The target is a DUF910 family protein from Bacilli, or possibly one domain of it. The site of interest is a loop bearing two aromatic side chains, flanked by helices that mix charged and nonpolar groups. The binder is a 125-residue nanobody, and residues are numbered sequentially along each chain, not by an antibody scheme. All structures and binding outcomes here come from computation, not measurement.

Target sequence: MKTVYDVRQLLKKYGTFVYTGDRIGDIELMEMEIDDLFSYKFIHQDDYTFAKLILRKERTRLSRREEKW

Starting nanobody: QVQLQESGGGLVQPGGSLRLSCAASGLTFSNYDIGWFRQAPGKEREFVAMILLSDGFTDYADSVKGRFTISRDNGKNTVYLQMDSLKPEDTAVYYCAAERRVSRGGRYLFKIDSWGQGTQVTVSS

Co-folded model of the target and the binder:
Amino acid sequence: MKTVYDVRQLLKKYGTFVYTGDRIGDIELMEMEIDDLFSYKFIHQDDYTFAKLILRKERTRLSRREEKW
Amino acid sequence: QVQLQESGGGLVQPGGSLRLSCAASGLTFSNYDIGWFRQAPGKEREFVAMILLSDGFTDYADSVKGRFTISRDNGKNTVYLQMDSLKPEDTAVYYCAAERRVSRGGRYLFKIDSWGQGTQVTVSS
């Protein structure tokens, strides 16, 4: 698991589809849904940690791109 | 209550085409969308395509992009999956699913609410 795409596929595997029309909004919802998968024991600690890290990195990356313009 | 009925499956040669239909009944809300999934023998069910009924946004699995097209009937709760350039690896039972709009964090996402019974697609010479 290395990308936001991989996190989307994990959520789709468990029947969750995140399409808000806002990239940062998508990231925030995906973080919440990953929390649920972990709390319900569908995913283990490693996948949870990687998914949350990936999403946090992407949120930071998007904020930096907006600042450059 | 949402009930889903797939149709249009069958046996087709490689390179051939099929059109699947998903007829939804009991679906009266703008809060539902339709997706297609498939399951090959011995494999987990996988996402194929989805369409948002509200604005027509579509999404596809990478393995079917450029070959499959999802569409909907105007004013009705029927969704189609046009499958072109079929390959043996497309052989599976195809399911449609109703995805309910769920509010979270002041935004909306979609969760699978119900499944159809499935229709068999077999791609073989």

In the starting model, the target's loop presents F17 to binder residues F37, F47, M50, E99 and I112, and Y19 to M50, F57 and D59. The binder's CDR3 pairs with the backbone of this loop and reaches across target L29 and M32 to the acidic D22, E28, E33 and D36. Each mutant is compared with the reference, the best design so far, which is initially the starting nanobody.

## Mutant 1: R107->F/F110->Y

Both changes lie in CDR3. R107 rests against target T20, G25 and L29 and forms salt bridges with D22 and E28, while F110 makes a backbone hydrogen bond with target F17.

The predicted outcome is a loss of binding, and the reference stays. The mutant cannot be placed reliably on the target. Phenylalanine has no charge to offer the two acids, which may explain the loss, but the pair does not separate the two changes.

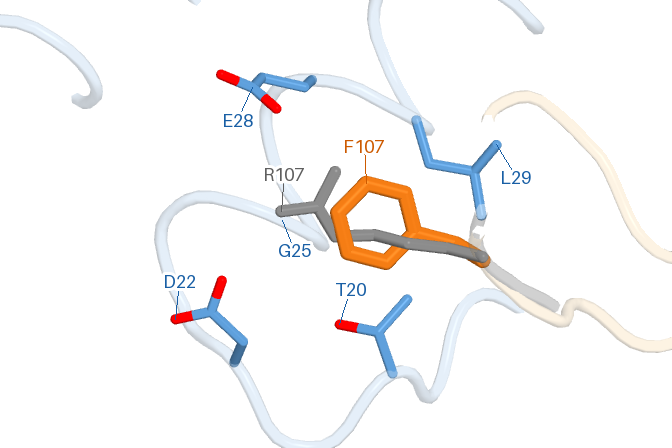
R107->F near target T20, D22, G25, E28 and L29, with the old side chain gray, the new one orange and the target's residues blue. Throughout, dashed lines are the polar contacts of just the one model drawn; some don't hold up in repeat predictions, and the text doesn't count them.

## Mutant 2: D33->I/R107->Y

Binder D33, in CDR1, has no lasting contact with the target. R107 again gives up its place between target L29 and the acids D22 and E28.

The pair makes predicted binding weaker and is dropped. No dependable complex emerges. Both mutants so far trade a flexible cation for a neutral ring, so the missing salt bridges are a plausible common cause, though the isoleucine may contribute.

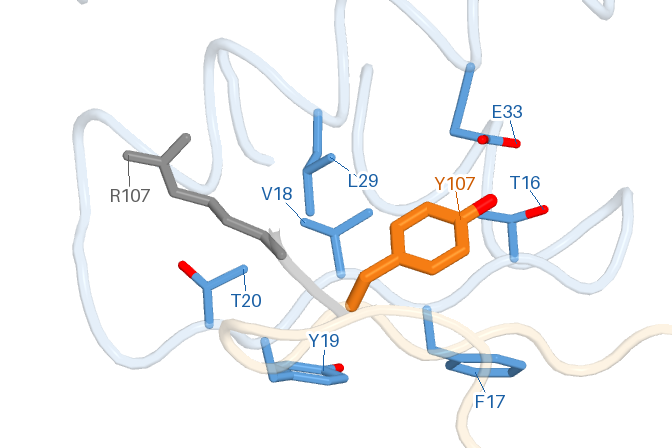
R107->Y laid onto the reference pose, with target residues T16 to T20, L29 and E33.

## Mutant 3: L109->F/F110->L

In CDR3, L109 sits against target V18, L29 and E33, and its neighbor F110 pairs with the backbone of target F17.

As a result of these changes, predicted affinity decreases, and the reference stands. The binding geometry is uncertain. A rigid ring may fit poorly where leucine lies between the target's loop and helix, or position 110 may need its aromatic side chain.

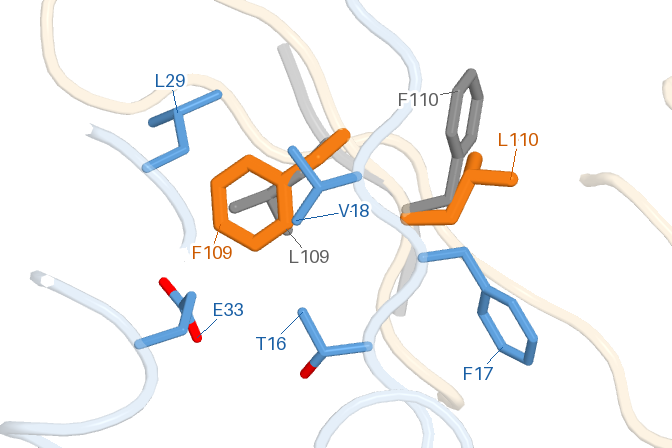
L109->F/F110->L near target T16, F17, V18, L29 and E33.

## Mutant 4: K111->E

K111, in CDR3, forms a salt bridge with target E33. The change reverses its charge.

The computed outcome is a loss of binding, so the lysine stays. Although the mutant has no trustworthy pose, this single change suggests a simple reading: an attractive ion pair gives way to two carboxylates that repel each other.

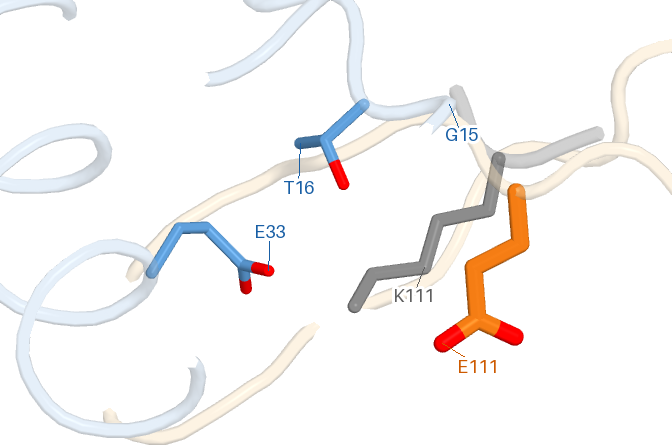
K111->E laid onto the reference pose, with target G15, T16 and E33.

## Mutant 5: F110->R/I112->Y

These CDR3 residues hydrogen-bond to the target's loop through their backbones, F110 to F17 and I112 to G15. I112 also presses against both target residues.

The changes make modelled binding weaker, and neither is kept. The mutant settles into no clear position. Backbone pairing needs a close approach, which a charge at 110 or a bulky ring at 112 could hinder.

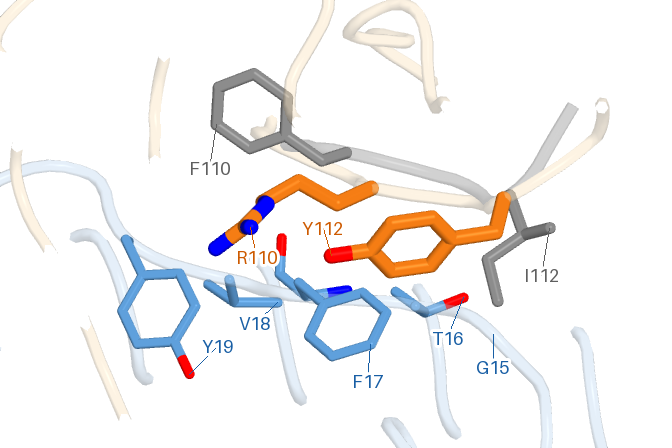
F110->R/I112->Y laid onto the reference pose, with the target's loop from G15 to Y19.

## Mutant 6: E99->L

E99, at the base of CDR3, lies against the ring of target F17 and forms no salt bridge with the target.

With E99->L, predicted affinity increases, and the mutant becomes the reference. Leucine keeps the contact with F17, and binder F110 now packs against that ring too. Burying a carboxylate beside a nonpolar group costs hydration, so leucine probably offers similar packing without the penalty.

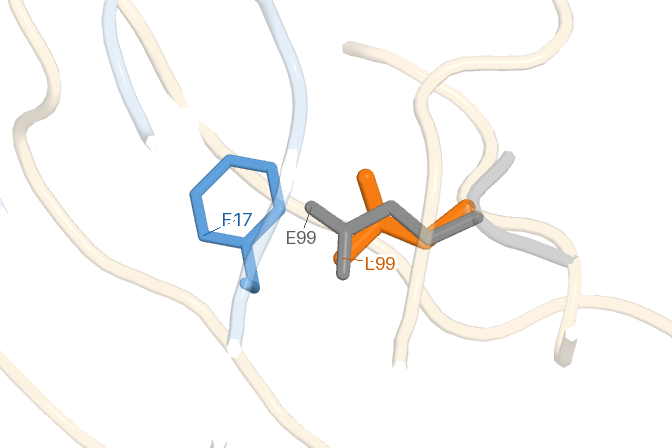
E99->L beside target F17.

## Mutant 7: F110->Y

F110 now meets target F17 through both a backbone hydrogen bond and packing. The change adds a hydroxyl to its ring.

The predicted outcome is a gain in binding, and Y110 joins L99 in the reference. Tyrosine keeps both interactions and adds no new one, so the contacts do not explain the gain. The result points toward R107->F as the liability in mutant 1, although that mutant still had E99.

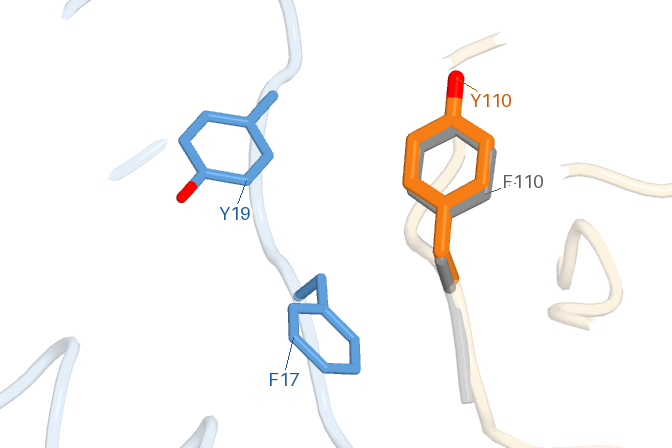
F110->Y near target F17 and Y19.

## Mutant 8: G105->Y/K111->R

Within CDR3, G105 only grazes target M32. K111 bridges to target E33 and, in this reference, hydrogen-bonds to T16.

The pair makes predicted binding much weaker and is discarded. Y105 packs against L29 and M32, and R111 keeps the lysine's interactions while also leaning on T16. However, binder R104 loses its packing on M32 and E33, and D59 its packing on Y19. The tyrosine may displace R104 or remove flexibility that glycine supplies, but the larger cation at 111 could also be responsible.

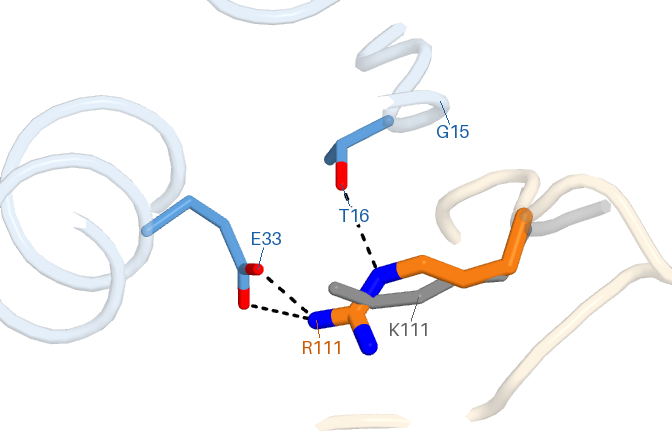
K111->R near target G15, T16 and E33.

## Mutant 9: L52->Y

L52, in CDR2, has no persistent contact with the target.

With L52->Y, predicted affinity holds about level, and the reference is unchanged. The new ring reaches target Y19, and binder D55 gains a hydrogen bond to that residue. Meanwhile M50 and D59 lose their contacts with it. Y19 appears to exchange one set of partners for another of similar value.

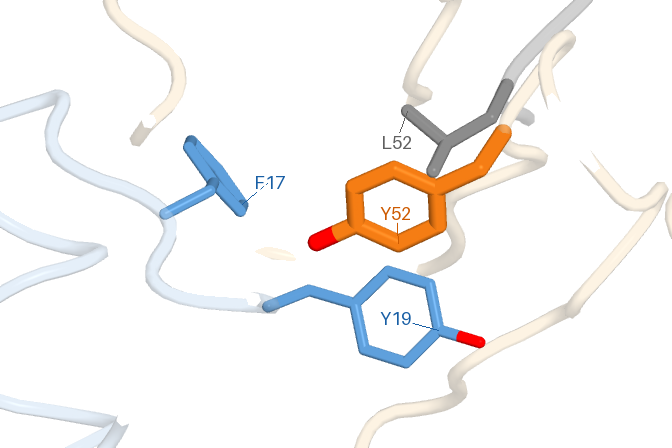
L52->Y near target F17 and Y19.

## Mutant 10: R107->D

In the current reference, R107 lies along target T20, G25 and L29 and bridges to E28.

The modelled outcome is a loss of binding, so the arginine stays. Aspartate touches only T20, being short and of the wrong charge to pair with E28. Together with the two aromatic replacements, this suggests that the position needs both a long nonpolar stem and a positive tip.

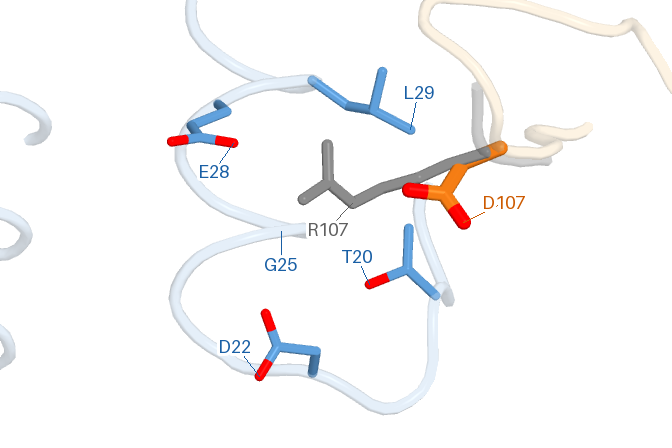
R107->D near target T20, D22, G25, E28 and L29.

## Mutant 11: K111->T/I112->L

K111 links to target T16 and E33. I112 pairs with the backbone of target G15 and packs against G15 and F17.

These changes make computed binding much weaker and are set aside. No reliable pose is found. Threonine cannot form the salt bridge, and leucine lacks the beta branch that favors an extended backbone. Either could matter, or both.

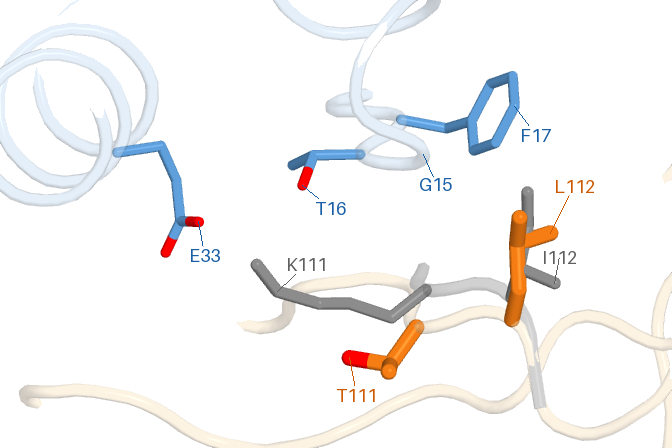
K111->T/I112->L laid onto the reference pose, with target G15, T16, F17 and E33.

## Mutant 12: I112->V

This change shortens I112, which contacts target G15 and F17, by one carbon.

Predicted affinity holds roughly steady, and the reference keeps its isoleucine. Valine retains the hydrogen bond and packing at G15 but no longer reaches F17. Binder L109 and K111 also lose contacts with T16, and D62 its packing on Y5. A beta-branched residue that preserves the backbone pairing may be enough here.

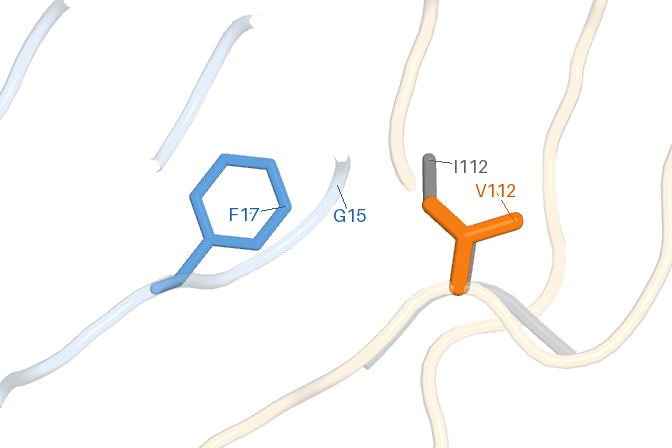
I112->V near target G15 and F17.

## Mutant 13: M50->L

M50, in CDR2, touches both aromatic residues of the target's loop, F17 and Y19.

The predicted outcome is a gain in binding, and L50 enters the reference alongside L99 and Y110. Leucine touches the same two rings, so the contacts alone give no reason. With fewer rotatable bonds than methionine, it may lose less freedom on binding.

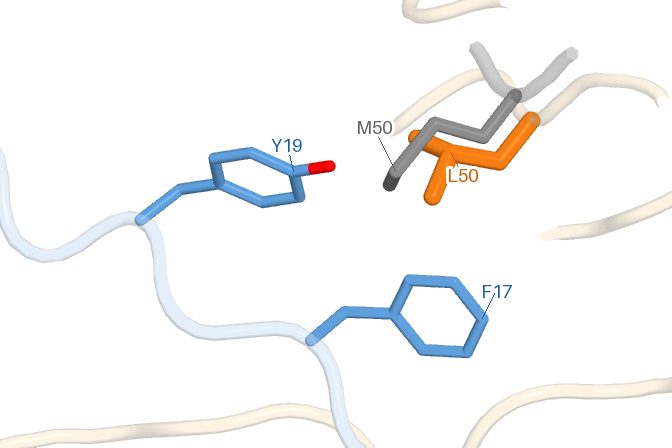
M50->L beside target F17 and Y19.

## Mutant 14: N31->T/L52->Y

N31, in CDR1, makes no regular contact with the target. L52 now brushes target Y19.

The pair makes predicted binding much weaker, and the reference stands. The mutant's placement is unresolved. Since L52->Y alone was about neutral, threonine may disturb CDR1, but the tyrosine may also behave differently now that position 50 is leucine.

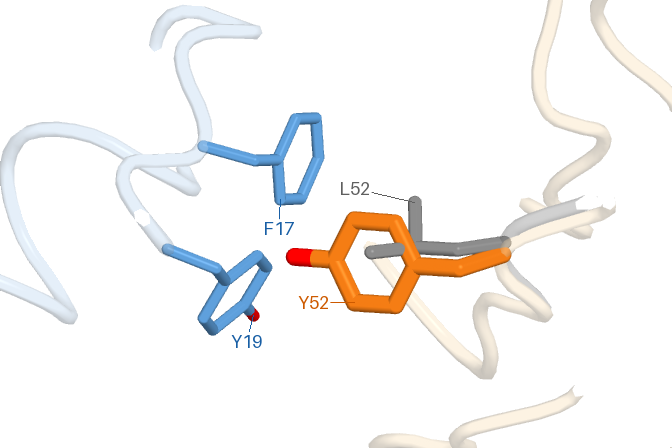
L52->Y laid onto the reference pose, with target F17 and Y19.

## Mutant 15: L52->Y/L109->I

L52 lies at the edge of target Y19, while L109 packs against target T16, L29 and E33.

As a result of these changes, predicted affinity decreases sharply, and neither is retained. Y52 meets Y19, and I109 keeps L29 and E33 but trades T16 for V18. Binder R104 gains a hydrogen bond to the backbone of M32 but stops packing on E33, while L50 loses Y19 and D62 its hydrogen bond to Y5. Moving the branch point at 109 may shift CDR3 unfavorably, though this pair does not isolate that effect.

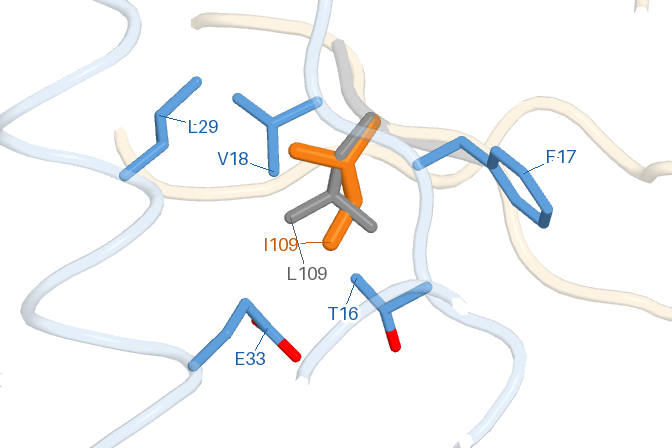
L109->I near target T16, F17, V18, L29 and E33.

## Mutant 16: D33->L/L52->Y

Binder D33 still has no stable contact with the target, and L52 touches target Y19 only lightly.

The computed outcome is a gain in binding, and the mutant becomes the reference. Y52 packs against Y19, and binder D55 both packs against it and hydrogen-bonds to it. L50 loses its contact with Y19, D59 its hydrogen bond there, and Y110 its packing on F17. L33 makes no lasting target contact either, so any benefit from it is probably indirect, perhaps a less polar setting for nearby side chains. Y52 is not tested alone on this reference, so the credit belongs to the pair.

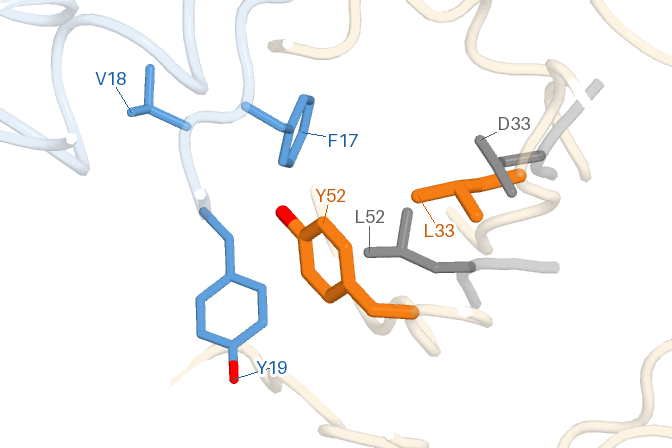
D33->L/L52->Y near target F17, V18 and Y19.

## The resulting design

Mutant 16 is the best design overall, carrying D33->L/M50->L/L52->Y/E99->L/F110->Y. Its interface is modelled with confidence, and its predicted binding is far stronger than that of the starting nanobody.

Final sequence: QVQLQESGGGLVQPGGSLRLSCAASGLTFSNYLIGWFRQAPGKEREFVALIYLSDGFTDYADSVKGRFTISRDNGKNTVYLQMDSLKPEDTAVYYCAALRRVSRGGRYLYKIDSWGQGTQVTVSS

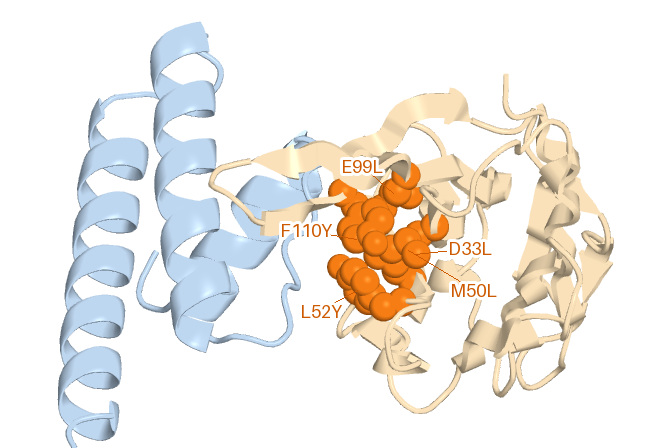
The whole final complex, with the target pale blue, the binder pale orange and the side chains that differ from the start as orange spheres.

## What the target asks of a binder

The predictions favor a nonpolar enclosure for target F17, built from binder F37, F47, L50, L99 and I112, with leucine preferred to methionine at 50 and to glutamate at 99. Target Y19 is served by Y52, D55 and F57, although Y52 brings a predicted gain only in company with L33. Positions 110 and 112 pair with the backbone of the target's loop and favor tyrosine at 110 and isoleucine or valine at 112.

On the acidic helix, the models favor long, positive side chains: R104 for target E33 and D36, R107 for E28, and K111 for E33. Among them, L109 covers target L29, and neither mutant that replaces it does as well. On the target's other flank, binder D59 pairs with K12 and D62 with Y5.

The clearest thing to avoid is an acid at 107 or 111. Paired changes also counsel caution over aromatics at 105, 107, 109 or 112, and over replacing N31 or K111. Added contacts do not guarantee stronger predicted binding, since a new side chain can gain partners while its neighbors lose theirs.